A histidine sits near the start of a helix in a DUF3489 domain-containing protein from Alphaproteobacteria, offering a binder a ring to lean on and nitrogens to hydrogen-bond with. Farther along come an arginine, a stretch rich in small residues and a pair of lysines.

The target sequence was: MSKTTKPKSKKASSVKSKTKAEQVFSLLARPAGASIAEMMKSTSWQAHSVRGFLAGSLKKKGHTVSSELDQGGVRRYRLATAVEA

The starting design was a 92-residue minibinder: GKKYPYLILIQMFDKNGIMKSRLFDKNGNEIKSDYDIDDEIWDKMKMKVVDLNDEKEFKKMMKKVKSKKIKKEIKEARKKGKESFAYYLEYQ

All structures and binding outcomes here were computed, and none came from an assay.

In the starting model, the binder laid its strands across that helix. Its L9, S21, D34 and W42 surrounded the histidine, target H48, while its F85 and Y87 covered the area around target G56. Acidic binder residues paired with target R51, K60, K61 and R75. At each step, a script chose substitutions to try on the parent sequence, meaning the best design so far.

Step 1 tried Q11→Y + S21→Q, and predicted binding was far weaker than for the parent sequence. Binder Q11 had hydrogen-bonded to the backbone of target S49 and F53, and binder S21 to target H48 and S49. The variant could not be placed reliably on the target. Larger side chains may not have fitted so close to the helix.

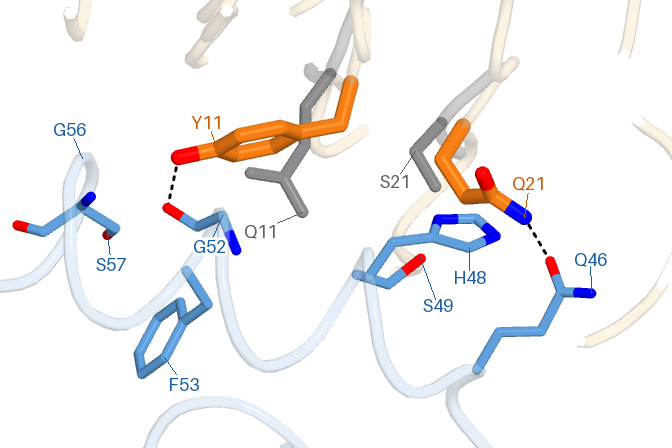
Q11→Y + S21→Q near target H48, S49, G52 and F53, with old side chains in gray, new ones in orange and target residues in blue. Each close-up shows one of several predicted models, with close polar atoms joined by dashes; the description keeps to bonds found in a majority of the models.

Step 2, L9→S + S21→A + E83→D, amounted to a predicted setback. The binder's new S9 hydrogen-bonded to target H48, but its A21, lacking a hydroxyl, only grazed target H48 and S49. The shorter acid at binder position 83 kept the salt bridge to target K61 and lost the hydrogen bond to S57. Binder D34 and W42 also stopped resting against the histidine, so the cost may have been shared.

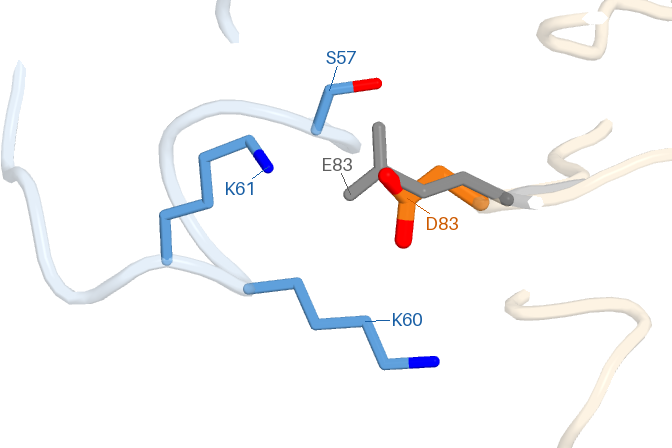
E83→D beside target S57, K60 and K61.

Introduced in step 3, S21→Q + E83→T + F85→N gave a severely compromised predicted affinity. No dependable pose emerged. In the parent sequence, F85 had covered target G56, S57 and K60, and E83 had paired with target K61, jobs poorly suited to small, neutral, polar replacements. Glutamine at binder position 21 had now appeared in two large losses, though never alone.

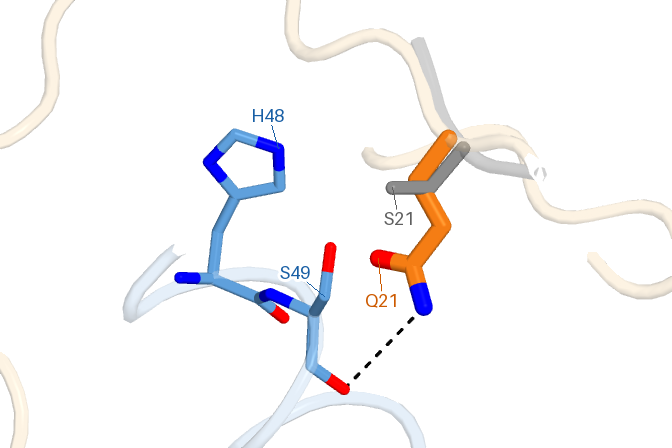
S21→Q beside target H48 and S49.

In the step 4 calculation, S67→D + Y88→R appeared to boost binding, and both substitutions entered the parent sequence. Binder position 67 lay in a loop and 88 in the fourth strand. Neither touched the target consistently before or after, so the contacts did not explain the gain.

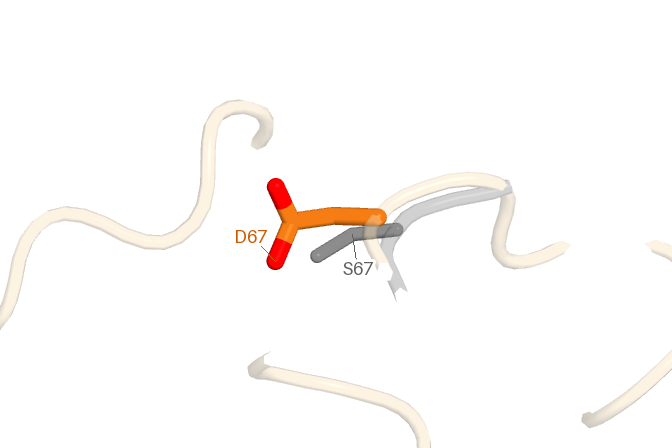
S67→D, with no target residue close enough to draw.

With R22→M + L23→I in step 5, the modelled interaction was undermined. In the binder's second strand, L23 had rested against target H48 and R22 had brushed it. Isoleucine barely reached the ring, and methionine made no lasting contact. Isoleucine branches closer to the backbone than leucine, which may have made it a poorer fit.

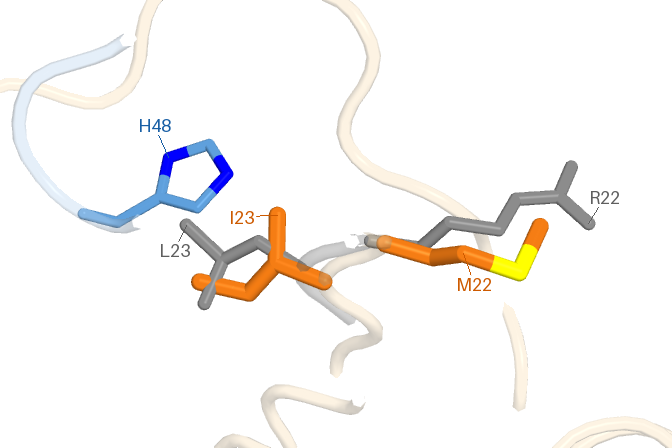
R22→M + L23→I beside target H48.

For step 6, the model said W42→F + V49→E greatly weakened the interface. Binder W42 had lain against target H48 and R51, and binder V49 against target A55. The variant had no trustworthy pose to inspect, but a smaller ring and a charge beside alanine's methyl group were both plausible liabilities.

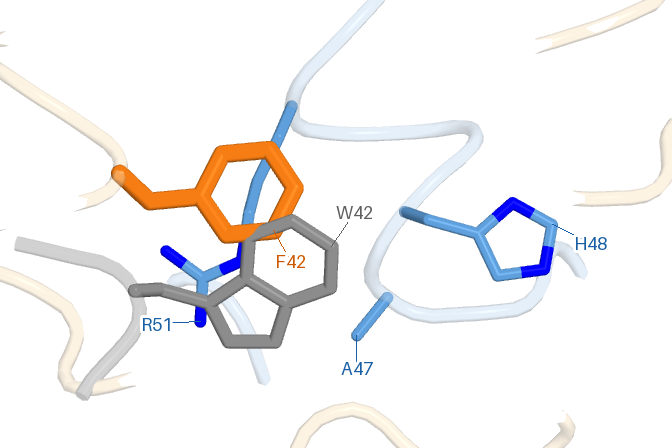
W42→F beside target A47, H48 and R51.

Step 7 tried F13→M + D34→E, and predicted binding fell far below that of the parent sequence. The binder's loop residue D34 had hydrogen-bonded to the backbone of target H48, whereas glutamate only skimmed Q46 and A47. Aspartate often suits the exposed backbone amides at the start of a helix, and an extra carbon may have spoiled that geometry. Binder M13 kept target F53 and reached A21, but gave up W45 and S57.

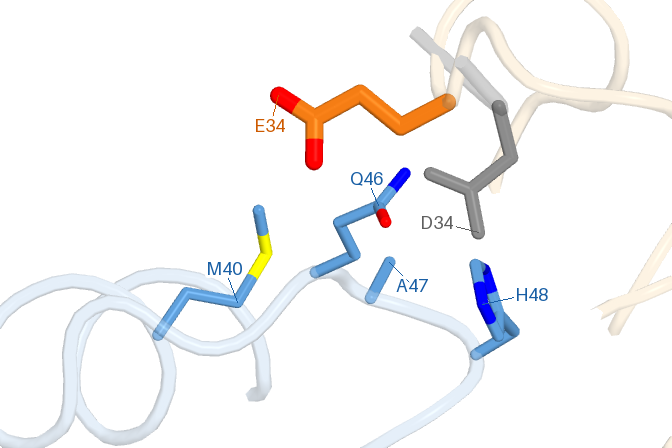
D34→E near target Q46, A47 and H48.

Step 8, K71→R + S84→A + R88→M, came out as a predicted improvement and was carried forward, replacing the recently acquired R88. None of these positions, in the binder's third helix and fourth strand, held a steady contact with the target. Binder D34 gained a hydrogen bond to target H48, which hinted at an indirect effect that could not be assigned to any one substitution.

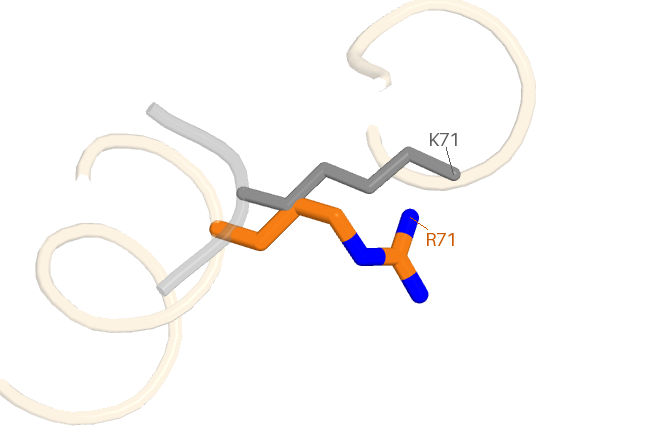
K71→R, with no target residue near enough to show.

Brought into the binder in step 9, L9→F + F13→L sharply lowered the expected affinity. Within the first strand, F9 kept the contact with target H48 and added G52. Leucine at position 13, however, lost the hold that phenylalanine had on target W45, F53 and S57. That partly aromatic patch may have needed a ring's reach and flat face.

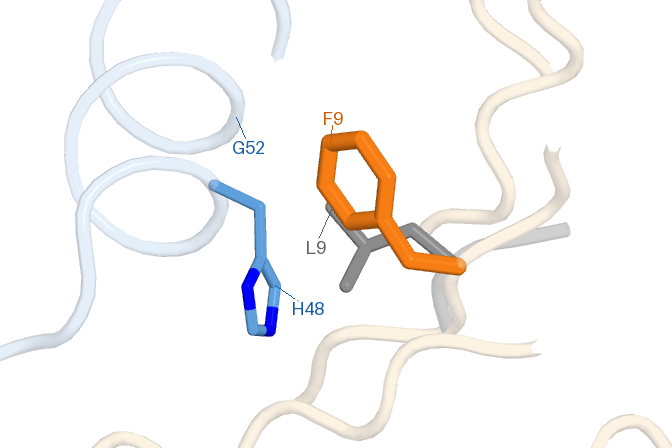
L9→F beside target H48 and G52.

By the step 10 prediction, M19→T + S33→T + F85→L appeared to compromise binding badly. Binder M19 had lain against target W45 and S49, which the shorter threonine no longer held. Binder L85 retained target G56 but not S57 or K60, while position 33 grazed target Q46 either way. New contacts from binder N16 and I18 apparently did not make up for the lost packing.

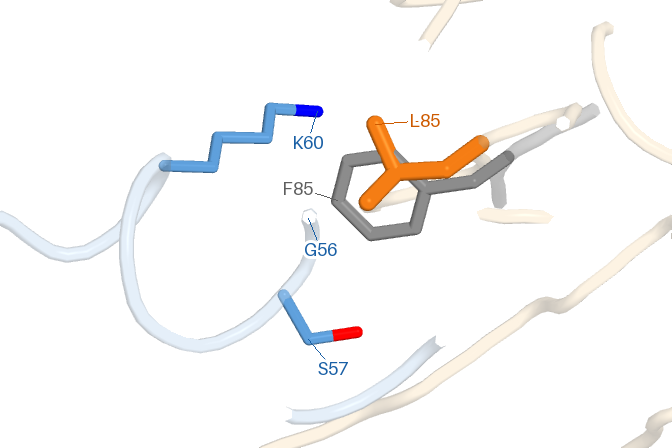
F85→L beside target G56, S57 and K60.

With K32→S + D43→N in step 11, the computed interaction was heavily undermined. Binder D43, in the first helix, had formed salt bridges with target R51 and R75, and neutral asparagine instead hydrogen-bonded to target Y77. Binder positions 32 and 34 also lost their backbone hydrogen bonds to target Q46. Either the missing charge or the loosened loop could have mattered.

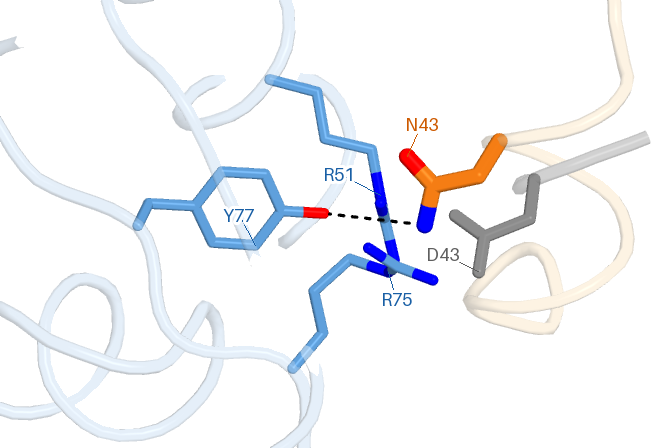
D43→N among target R51, R75 and Y77.

In step 12, the model indicated that K32→P + D51→R left the interface much weaker. It found no convincing bound arrangement. Proline restricts the backbone and lacks an amide hydrogen, which may have disturbed the binder loop's bond to target Q46. Arginine put a positive charge where binder D51 had paired with target K60, inviting repulsion.

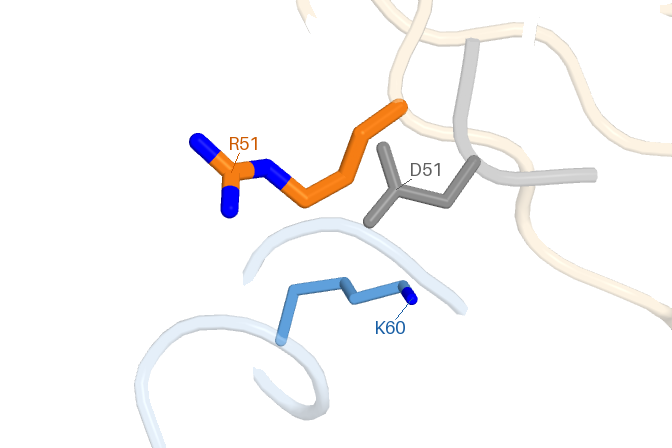
D51→R beside target K60.

Step 13 tested L23→F + D39→E + D51→A, and the prediction was much weaker binding than for the parent sequence. Binder L23 had touched target H48, while binder D39 and D51 had formed salt bridges with target R51 and K60, respectively. With no reliable pose, the effects of added bulk, a longer acid and a deleted charge could not be separated.

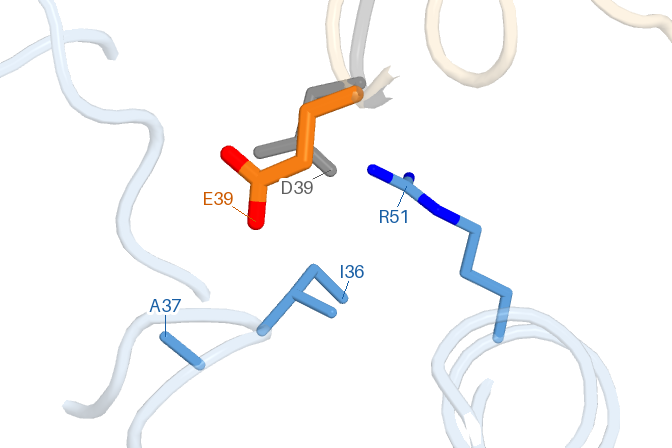
D39→E near target I36, A37 and R51.

Step 14, F13→W + K32→I + V49→Y, was a large predicted setback. Binder W13 held target W45 and F53 but not S57, and Y49 only brushed target A55, where valine had nestled. Binder I32 kept the bond to target Q46, as a backbone contact can. Hydrogen bonds from binder S21, D34 and E83 were lost, suggesting that the bulkier rings had shifted the fit.

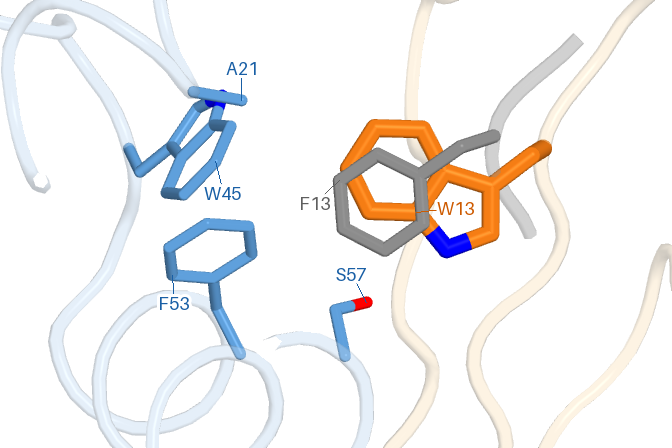
F13→W near target W45, F53 and S57.

Introduced in step 15, L9→F + F13→Y + D51→S left predicted affinity roughly conserved, and the parent sequence stayed as it was. Binder F9 again reached target G52, Y13 held target F53 and S57 though not W45, and S51 gave up the salt bridge to target K60. That bridge therefore seemed dispensable in this combination. Because L9→F was tolerated here, F13→L became the likelier cause of the loss in step 9.

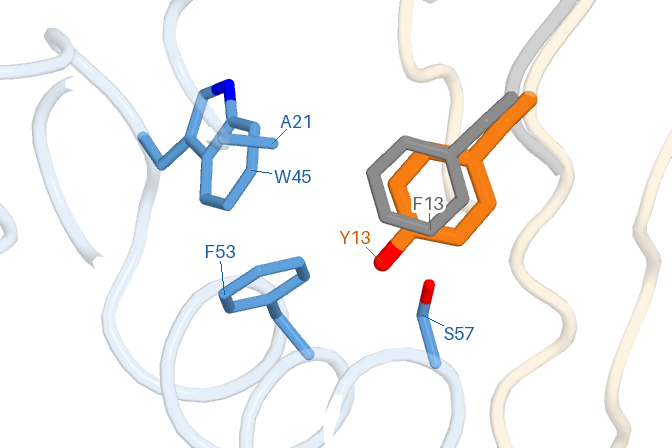
F13→Y near target W45, F53 and S57.

As computed in step 16, D34→S + D51→Y + F85→M appeared to compromise binding severely. Serine kept none of binder D34's network with target Q46, A47 and H48. Binder M85 merely grazed target S57, although Y51 now lay against target G56 and K60 and hydrogen-bonded to the glycine's backbone. Losses at both ends of the site probably outweighed that gain.

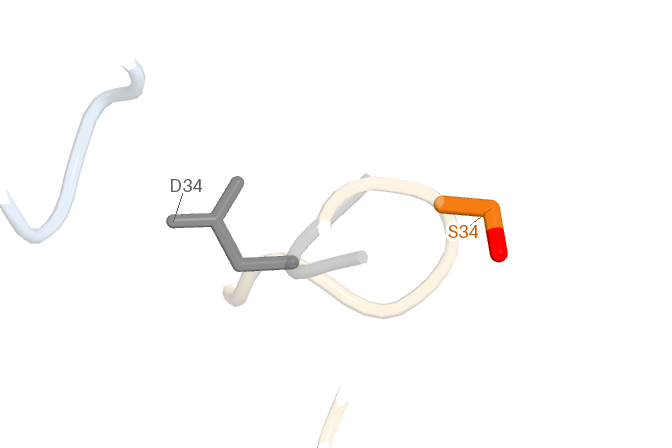
D34→S, with the old binder laid onto the new pose and no target residue close enough to draw.

With N16→D + G17→E + F85→Y in step 17, the predicted interaction was strongly undermined. Binder positions 16 and 17 had hardly touched target T19. Now D16 paired with target K61 and E17 engaged target T19 and K20, while binder F13 and M19 lost target W45. Binder Y85 kept the phenylalanine's contacts, so the rearrangement around the new acids seemed the likelier cause.

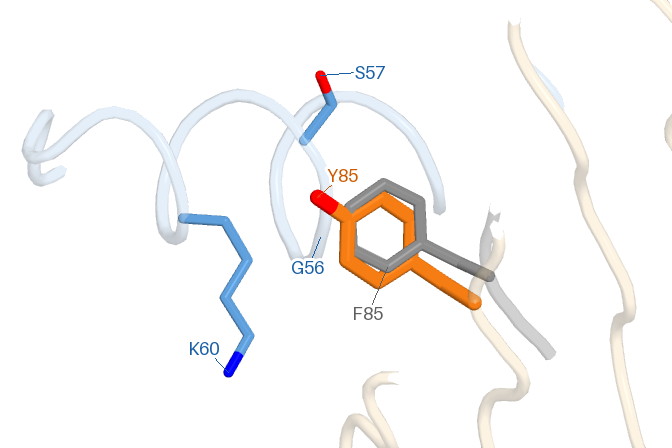
F85→Y beside target G56, S57 and K60.

For step 18, the model said L23→V + E83→M + F85→Y weakened the interface drastically. No pose was reliable enough to read. Valine shortened a binder side chain that had touched target H48, and methionine could not replace E83's salt bridge to target K61. The part played by the tyrosine remained unresolved.

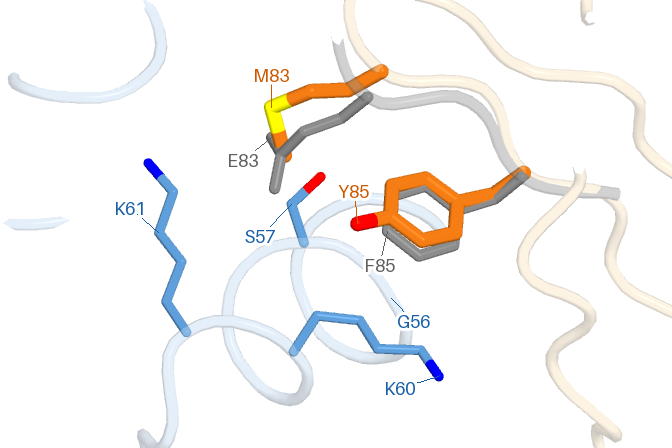
E83→M + F85→Y near target G56, S57, K60 and K61.

The best design overall came from step 8 and differed from the start by S67→D + K71→R + S84→A + Y88→M. It was predicted to bind far better than the starting design, with a confidently modelled interface, although none of those residues made steady contact with the target.

Its sequence was: GKKYPYLILIQMFDKNGIMKSRLFDKNGNEIKSDYDIDDEIWDKMKMKVVDLNDEKEFKKMMKKVKDKKIRKEIKEARKKGKEAFAYMLEYQ

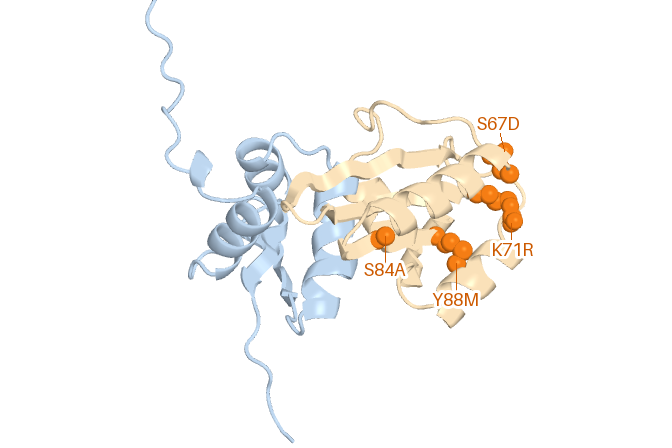
The final complex, with the target in pale blue, the binder in pale orange and side chains that differ from the start as orange spheres.

Because substitutions always came in groups, the preferences of single positions remained inferences. Around target H48, the predictions favored a close-fitting set of binder residues: aspartate at 34 for the start of the helix, a small hydrogen-bonding serine at 21, and leucine at 23 and tryptophan at 42 against the ring. Position 9 appeared to accept leucine or phenylalanine.

Along the helix, they favored binder Q11 and Y87 for bonding to the target backbone, phenylalanine or perhaps tyrosine at 13 for target F53, methionine at 19 for target W45, compact valine at 49 for target A55, and phenylalanine at 85 over target G56. The target's positive charges were best met by binder D39, D43 and E83, with the acid at binder position 51 apparently more negotiable.

The predictions disfavored combinations that enlarged binder positions 11, 21 or 49, removed the rings at 13 or 85, altered D34, neutralized D43 or set a positive charge opposite target K60. They favored keeping the existing contact residues in place and looking for gains elsewhere in the binder.